Design review of a minibinder against a type I restriction-modification specificity protein

The target is an Actinomycetes protein containing a type I restriction-modification DNA specificity domain, and the sequence used may be only one domain of it. Its site is a largely hydrophobic surface formed by two helical segments, edged with arginines and flanked by loops and short strands.

Target sequence: MFIPDVFDTMAASKSWYDRVHLVQGPGRNLYLSQTQAANSIADVVADQTGQKERGNCITVTLKTQATFYQPAPFYTAQNFLIFRHKRLDEASGLFLVTTMRRALQKFSWGYGVSMARLRATRIMVPVTTDADGETVVDWAGMAQYGRALRVRAERRLEPVLEVA

Starting binder, 70 residues: QKKFDFSSKELTEFPHLILKDWIQYLLSRALAELKLKEKAIKNGGGGGFDDDEIEKEKSFEKKLEKFIEQ

Computed backbone of the complex, before any changes:
């Protein structure tokens, strides 16, 4: 299924700032960059002039194709795309991040992503049949599967997170 | 639908990928909480511990990266 057909919206971040213009100081606001580390989180900053992007979305960085589920509100650097759906949650989000990363592997620093190339990109998603016989994305199945794998992940991390 | 026509090997690989992505996600959320605590300490005027939190954060992230690569 094409990426735009899976989500309700795909739009550039409206809450972006160049890092040199960030207002520093007291605050609990996440600033995301093109980094593929730490869920794209590059800094914690004070309130900026604009509203944060709402959480519960998937972010894709155009230069690095860093693909993450974002549970909390945030500010971004330039060149962020934000994907939203009314059925999106953390569990279905991690499922979609995994299949999106597989599909985005064809992009690199030498063959970058664009809006047009993303619109033409297909991802593998589970489907089901609705009451009208139409094939639709199986959001409930993705969430159920994602929750099951979260339990396994938590067990792998239990010794590490207990030390912290 | 057609996703179950694939071999059991193809179905086996996806669980490993999503498990790795969950582990990285959960670790990054823990790291975000450390970064938020570090910032609160620094800006709250009690902040004699910024170097300790930074080194702990960096060491934790490095340890987690090695764990995932196994």
């Amino acid at each position: 299924m094409f990426i735009p057909d899976v989500f309700d919206t795909m739009a550039a971040s409206k809450s972006w700032y160049d890092r040199v213009h960030l207002v520093q100081g007291p605050g609990r606001n996440l600033y995301l960059s093109q980094t593929q580390a730490a869920n794209s989180i590059a800094d914690v900053v004070a309130d900026q002039t604009g509203q944060k992007e709402r959480g519960n979305c998937i972010t894709v960085t155009l230069k690095t194709q860093a693909t993450f589920y974002q549970p909390a509100p945030f500010y971004t650097a330039q060149n962020f795309l934000i994907f939203r759906h009314k059925r999106l949650d953390e569990a279905s989000g991690l499922f979609l991040v995994t299949t999106m990363r597989r599909a985005l592997q064809k992009f690199s620093w030498g063959y970058g992503v664009s809006m047009a190339r993303l619109r033409a990109t297909r991802i593998m998603v589970p489907v089901t049949t609705d009451a009208d016989g139409e094939t639709v994305v199986d959001w409930a199945g993705m969430a159920q599967y994602g929750r099951a794998l979260r339990v396994r992940a938590e067990r792998r991390l239990e010794p590490v997170l207990e030390v912290a | 639908q057609k996703k179950f026509d694939f071999s059991s090997k193809e179905l086996t690989e996806f669980p490993h990928l999503i498990l790795k992505d969950w582990i990285q996600y959960l670790l990054s959320r823990a790291l975000a909480e450390l970064k938020l605590k570090e910032k609160a300490i620094k800006n709250g005027g009690g902040g004699g511990f910024d170097d300790d939190e930074i080194e702990k954060e960096k060491s934790f992230e490095k340890k987690l990266e090695k764990f995932i690569e196994q």

The binder's first helix lays Phe14, Ile18, Leu19 and Trp22 against the target helices around Phe95 and Leu149, then extends to the target loop at Pro26. All complexes described here are computer models, and the outcomes are predicted from them, not measured. Each candidate carries mutations in the template, meaning the best binder so far.

1. Proline 15 to arginine, leucine 19 to phenylalanine and leucine 36 to phenylalanine are together strongly disfavored by the calculation. In the template, Leu19 rests against target Leu149, Arg152 and Ala153, and Leu36 against target Arg28, Leu30 and Val44. Larger rings may fit poorly, but the candidate yields no reliable complex in which to check.

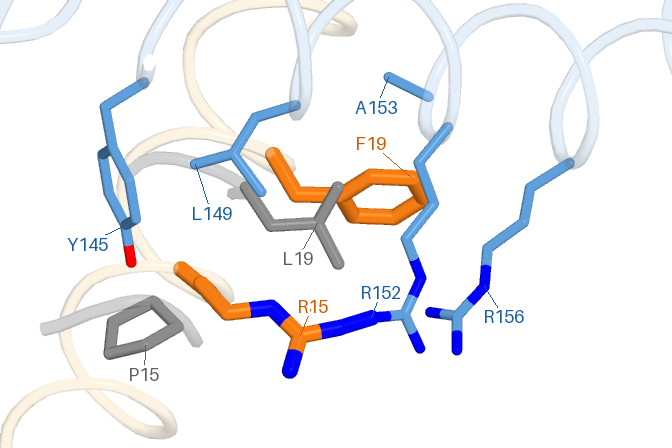
Leucine 19 to phenylalanine and proline 15 to arginine near target Tyr145, Leu149 and Arg152, with old side chains gray, new ones orange and target residues blue. In every panel, a dashed line is a polar contact in that particular model; only those that persist from model to model count as bonds in the text.

2. Lysine 3 to asparagine leaves the score essentially unchanged. This position in the binder's N-terminal loop goes from having no stable partner to touching target Val127, and binder Glu10 gains a salt bridge to target Arg102. Binder Leu36 loses target Leu30, perhaps offsetting those gains.

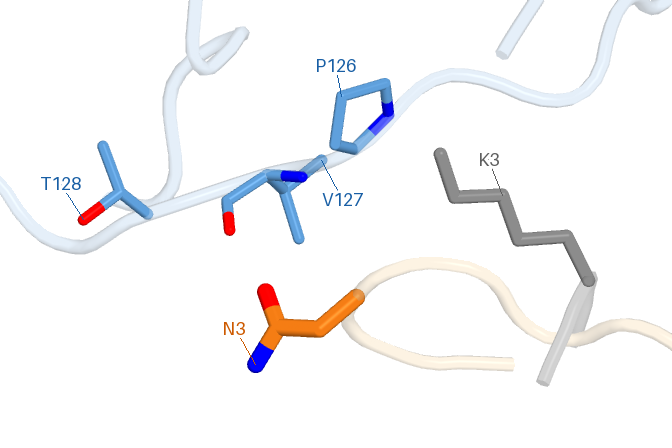
Lysine 3 to asparagine beside target Pro126 and Val127, with the old binder superimposed on the new pose.

3. Combining lysine 3 to asparagine, aspartate 21 to threonine and leucine 36 to phenylalanine is predicted to impair binding. Thr21 keeps the hydrogen bond to target Thr98 but, being neutral, gives up the salt bridge to target Arg101. Phe36 retains only target Arg28 of the leucine's partners. Either loss could contribute.

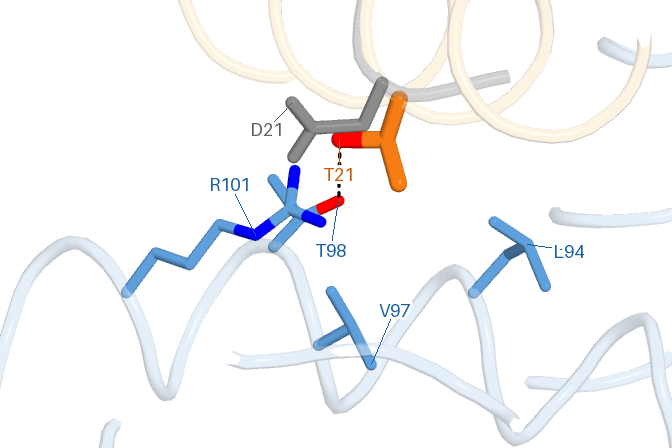
Aspartate 21 to threonine among target Leu94, Thr98 and Arg101.

4. With lysine 63 to arginine, the calculation shows no preference. The lysine, on the binder's second helix, has no persistent contact, and the arginine only grazes target Val163.

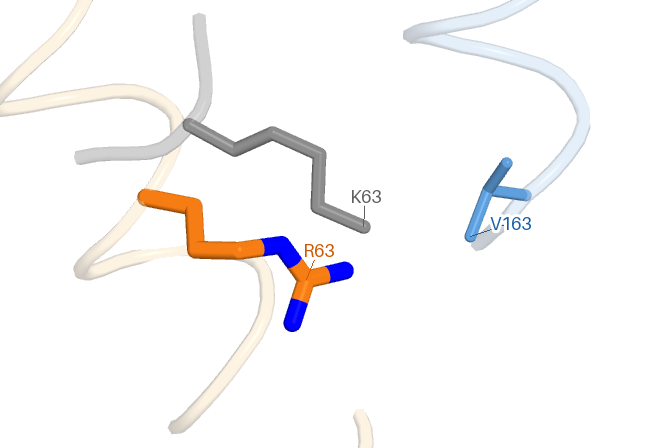
Lysine 63 to arginine near target Val163, with the old binder superimposed on the new pose.

5. Proline 15 to alanine, aspartate 21 to serine and leucine 27 to threonine score about level with the template. Ser21 hydrogen-bonds to both Thr98 and Arg101 of the target, which may compensate for the missing salt bridge. Position 15 stays peripheral, and Thr27 largely withdraws from target Leu157.

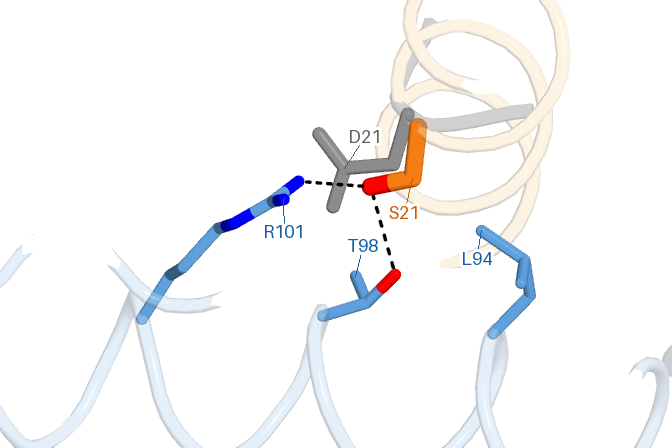
Aspartate 21 to serine beside target Leu94, Thr98 and Arg101.

6. The candidate with leucine 19 to phenylalanine, tryptophan 22 to isoleucine and leucine 27 to valine is inferior by the score. The template's Trp22 spreads across target Ala91, Leu94, Leu149 and their neighbors, and hydrogen-bonds to the backbone of target Gly146. Isoleucine has neither that broad ring nor its donor, but the candidate's placement is uncertain and no single cause can be assigned.

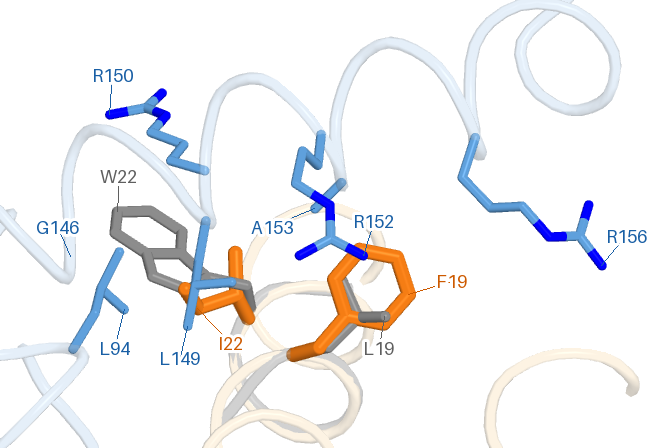
Tryptophan 22 to isoleucine and leucine 19 to phenylalanine near target Leu94, Gly146, Leu149 and Ala153.

7. Glutamine 1 to leucine, leucine 26 to isoleucine and arginine 29 to leucine make little difference to predicted binding. Ile26 still meets target Leu157, Leu29 still meets target Pro71, and Leu1 finds no lasting partner. Nonpolar contact seems sufficient at position 29.

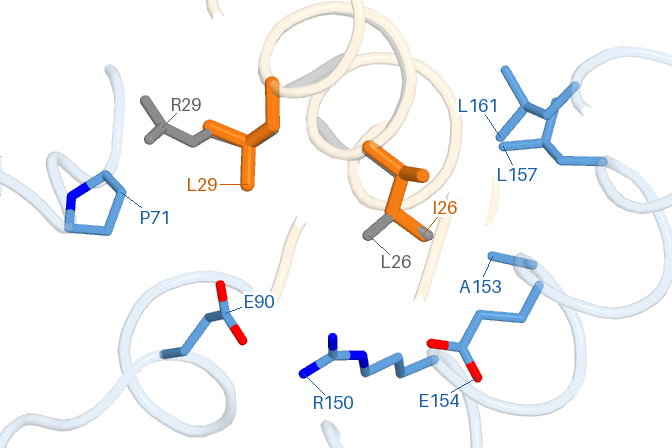
Leucine 26 to isoleucine and arginine 29 to leucine near target Pro71, Arg150 and Leu157.

8. Proline 15 to arginine, isoleucine 23 to glutamine and leucine 27 to valine are together favored by the calculation. Arg15 lies against target Leu149, which proline only brushed, although it approaches the like charge of target Arg152. Gln23 and Val27 both keep target Leu157, and binder Lys63 gains hydrogen bonds to the backbone of target Pro159 and Val160. The benefit may therefore be partly indirect. All three mutations enter the template.

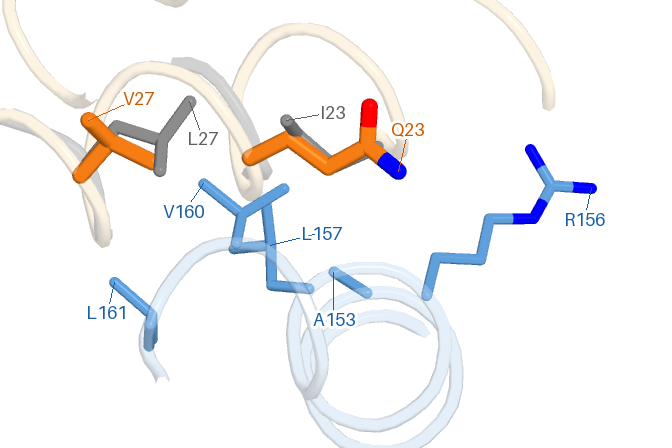
Isoleucine 23 to glutamine and leucine 27 to valine along target Ala153, Arg156, Leu157 and Val160.

9. Lysine 39 to arginine is neutral by the score and is not retained. Near the far end of the first helix, arginine exchanges a hydrogen bond to target Gln24 for a salt bridge to target Asp43 while holding target Val44, apparently an even trade.

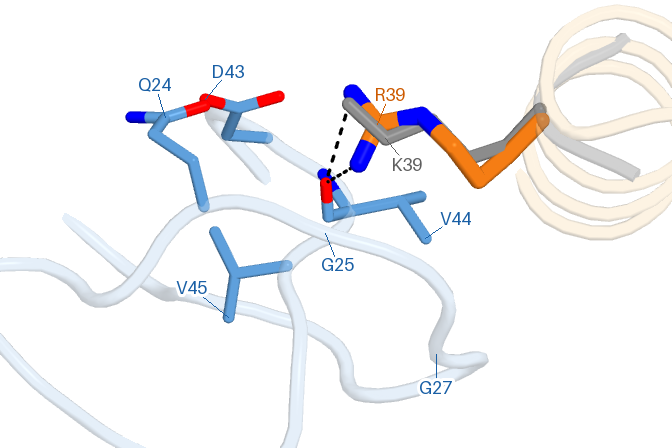
Lysine 39 to arginine among target Gln24, Asp43 and Val44.

10. Lysine 2 to leucine, lysine 3 to tyrosine and aspartate 5 to glycine are jointly predicted to improve binding. The old loop residues hardly reach the target. Now Leu2 settles against target Pro126, Gly141 and Tyr145, while Tyr3 lies on target Val127 and forms a backbone-to-backbone hydrogen bond with it. Hydrophobic side chains plausibly suit this patch better than lysines, and glycine may help the loop bend. The three are carried forward together, their separate contributions unknown.

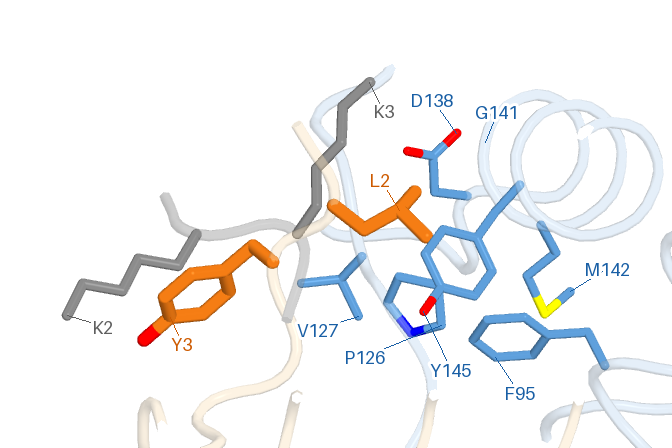
Lysine 2 to leucine and lysine 3 to tyrosine near target Pro126, Val127 and Tyr145, with the old binder superimposed on the new pose.

11. Aspartate 21 to glutamate, serine 28 to lysine and alanine 30 to phenylalanine give a candidate far inferior by the score. The longer Glu21 keeps the salt bridge to target Arg101 but loses the hydrogen bond to target Thr98. Lys28 stays on target Ala38, and Phe30 reaches target Leu161. Binder Phe14, Leu19 and Leu26 each lose a contact, suggesting that the added bulk unsettles the helix.

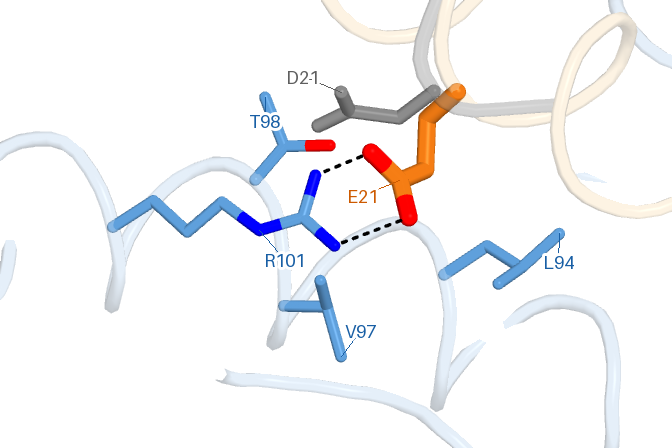
Aspartate 21 to glutamate beside target Val97, Thr98 and Arg101.

12. Together, arginine 15 to tyrosine, tyrosine 25 to tryptophan and asparagine 43 to leucine are predicted to impair binding severely. The mutations remove the groups that hydrogen-bond binder Tyr25 to target Glu90 and binder Asn43 to the backbone of target Gly25. Those losses are a possible cause, though no dependable bound structure emerges.

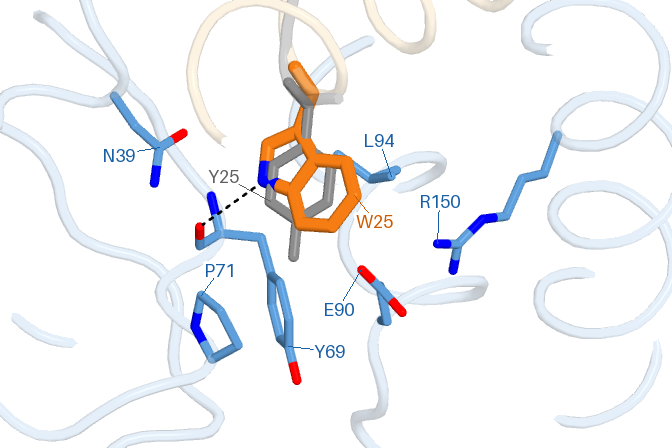
Tyrosine 25 to tryptophan among target Tyr69, Pro71, Glu90 and Leu94.

13. Leucine 19 to phenylalanine, on its own, is strongly disfavored by the calculation. The ring keeps target Arg152 and Ala153 but loses target Leu149 and Arg156, and binder Phe14 parts from target Tyr145. A branched aliphatic side chain appears to fit this helical face better than a rigid ring. This mutation may also contribute to the outcomes of candidates 1 and 6.

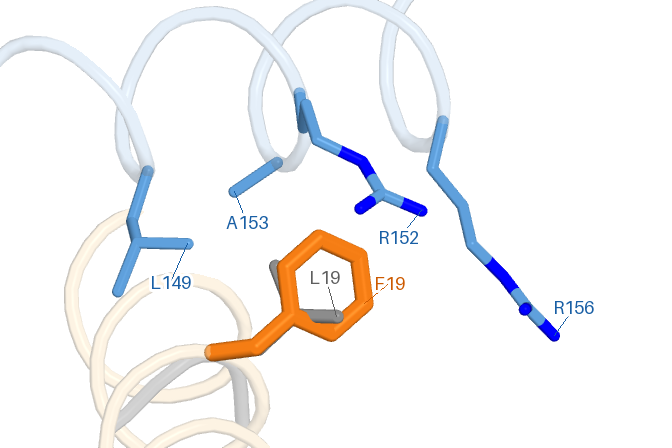
Leucine 19 to phenylalanine facing target Leu149, Arg152, Ala153 and Arg156.

14. The combination of isoleucine 18 to threonine, lysine 35 to valine and lysine 39 to glutamine is markedly inferior by the score. The smaller Thr18 no longer reaches target Phe95 or Thr98, and Gln39 lacks the lysine's hydrogen bonds to target Gln24 and Val44. Position 35 stays marginal. The helix probably loosens at both the center and the edge of the site.

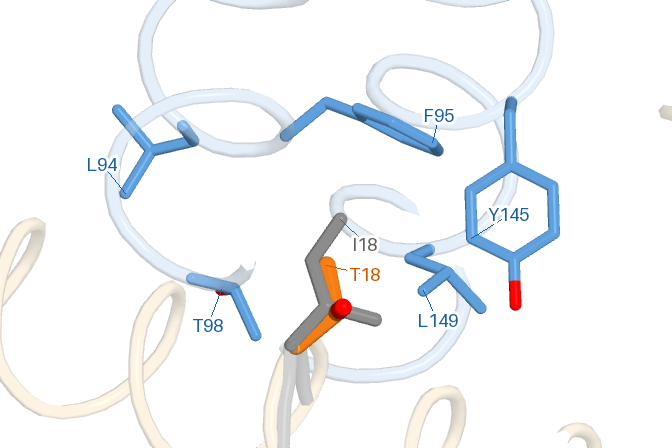
Isoleucine 18 to threonine among target Phe95, Thr98, Tyr145 and Leu149.

15. Leucine 2 to threonine, arginine 29 to glutamate and lysine 63 to aspartate are disfavored as a group by the calculation. Thr2 leaves the patch around target Pro126, and Glu29 scarcely meets target Pro71. Asp63, short and unable to donate side-chain hydrogen bonds, loses the backbone of target Pro159, Val160 and Glu162. Any of these may matter.

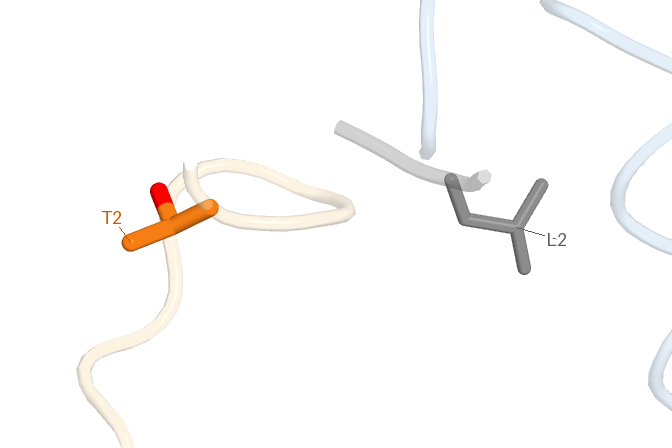
Leucine 2 to threonine, with the old binder superimposed on the new pose and no target residue near enough to draw.

16. Isoleucine 18 to glutamine, leucine 19 to valine and phenylalanine 67 to tyrosine leave predicted binding much the same. Gln18 loses target Phe95 but hydrogen-bonds to target Thr98 and the backbone of target Leu94, which may pay for placing a polar group here. Val19 keeps all the leucine's partners, and Tyr67 remains on target Leu157 and Val160.

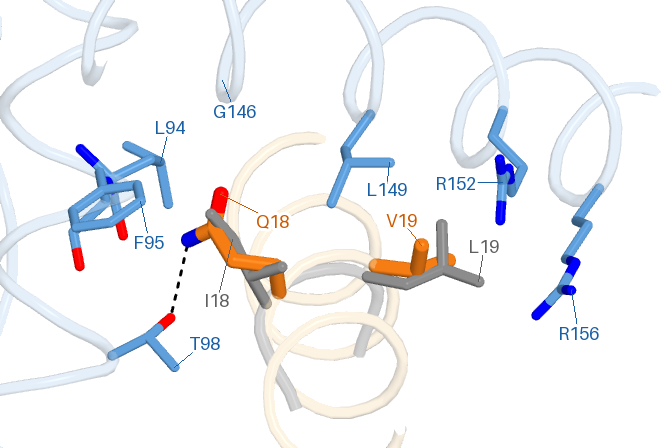
Isoleucine 18 to glutamine and leucine 19 to valine near target Leu94, Thr98, Leu149 and Arg152.

17. Leucine 17 to glutamine scores on a par with the template. Its contact shifts from target Arg102 to target Thr98, so this position does not seem to require a hydrophobic side chain.

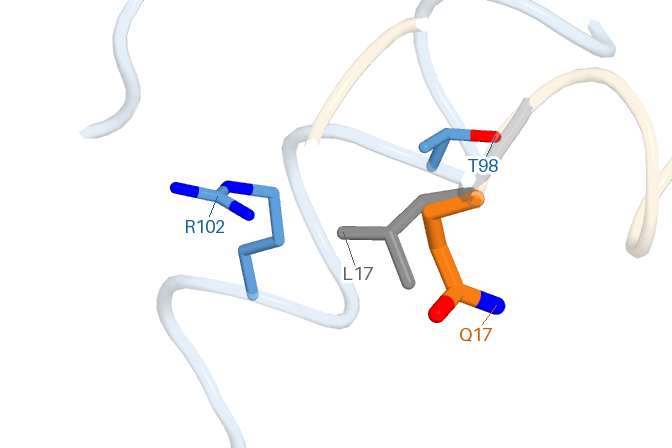
Leucine 17 to glutamine beside target Thr98 and Arg102.

18. Asparagine 43 to aspartate is superior by the score and joins the template. The residue stays against target Pro26, while its hydrogen bond moves from the backbone of target Gly25 to that of Gly27. Binder Lys39 gives up its hydrogen bonds to target Gln24 and Val44 for both glycines. A carboxylate is a good acceptor for a backbone NH, and it may also draw the lysine toward this loop.

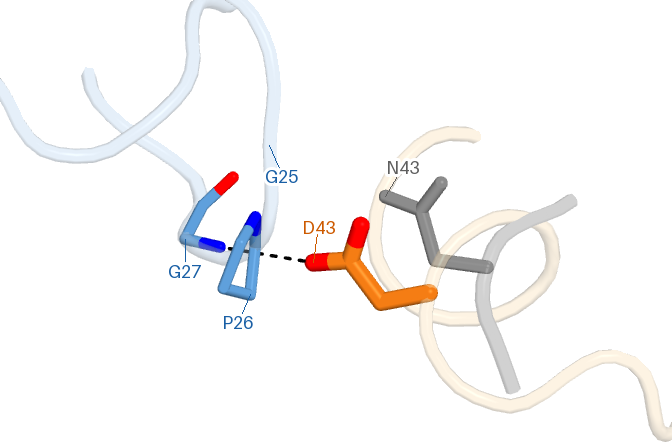
Asparagine 43 to aspartate at target Gly25, Pro26 and Gly27.

19. Lysine 63 to arginine, in the current template, has no clear effect on the score, and lysine stays. Arginine keeps the hydrogen bonds to the backbone of target Val160 and Glu162, though not Pro159. Either long, positively charged donor seems adequate.

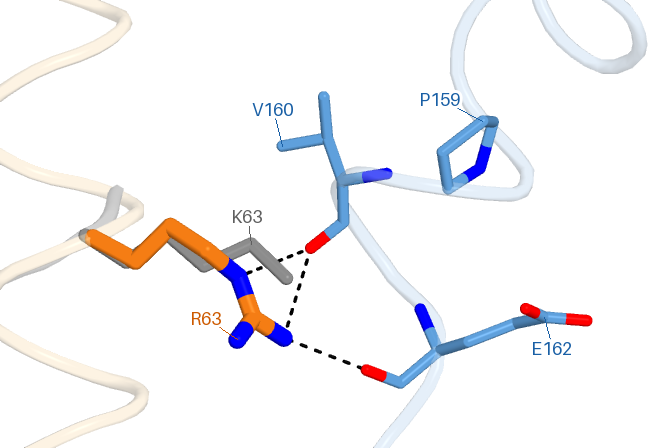
Lysine 63 to arginine beside target Pro159, Val160 and Glu162.

The best design overall is candidate 18, which is far superior to the starting binder by the score and has a confidently modeled interface. It carries Arg15, Gln23 and Val27 from candidate 8, Leu2, Tyr3 and Gly5 from candidate 10, and its own Asp43.

Final binder: QLYFGFSSKELTEFRHLILKDWQQYLVSRALAELKLKEKAIKDGGGGGFDDDEIEKEKSFEKKLEKFIEQ

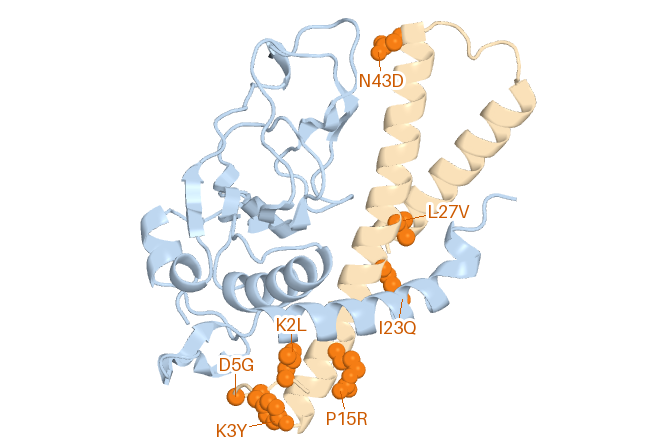
The final complex, with the target pale blue, the binder pale orange and side chains that differ from the start as orange spheres.

The predictions favor a binder helix that covers the target's two helical segments with Phe14, Ile18, Leu19, Trp22 and Tyr25, the last two adding hydrogen bonds to target Gly146 and Glu90. Binder position 19 suits leucine or valine, and position 18 isoleucine or a hydrogen-bonded glutamine. Position 21 suits a short polar residue, aspartate or serine, that engages both Thr98 and Arg101 of the target.

Around that core, the models favor a hydrophobic binder N-terminus, with Leu2 and Tyr3 at target Pro126 and Val127. They also favor side chains that hydrogen-bond to target backbone: aspartate at binder position 43, and lysine or arginine at 39 and 63.

The clearest thing to avoid is phenylalanine at binder position 19. Smaller residues at 18 and 22, added bulk at 21, 25, 28, 30 and 36, and stripping the contacts at 2, 39, 43 and 63 all appear in disfavored candidates too, but only in combination, so those cautions are less certain.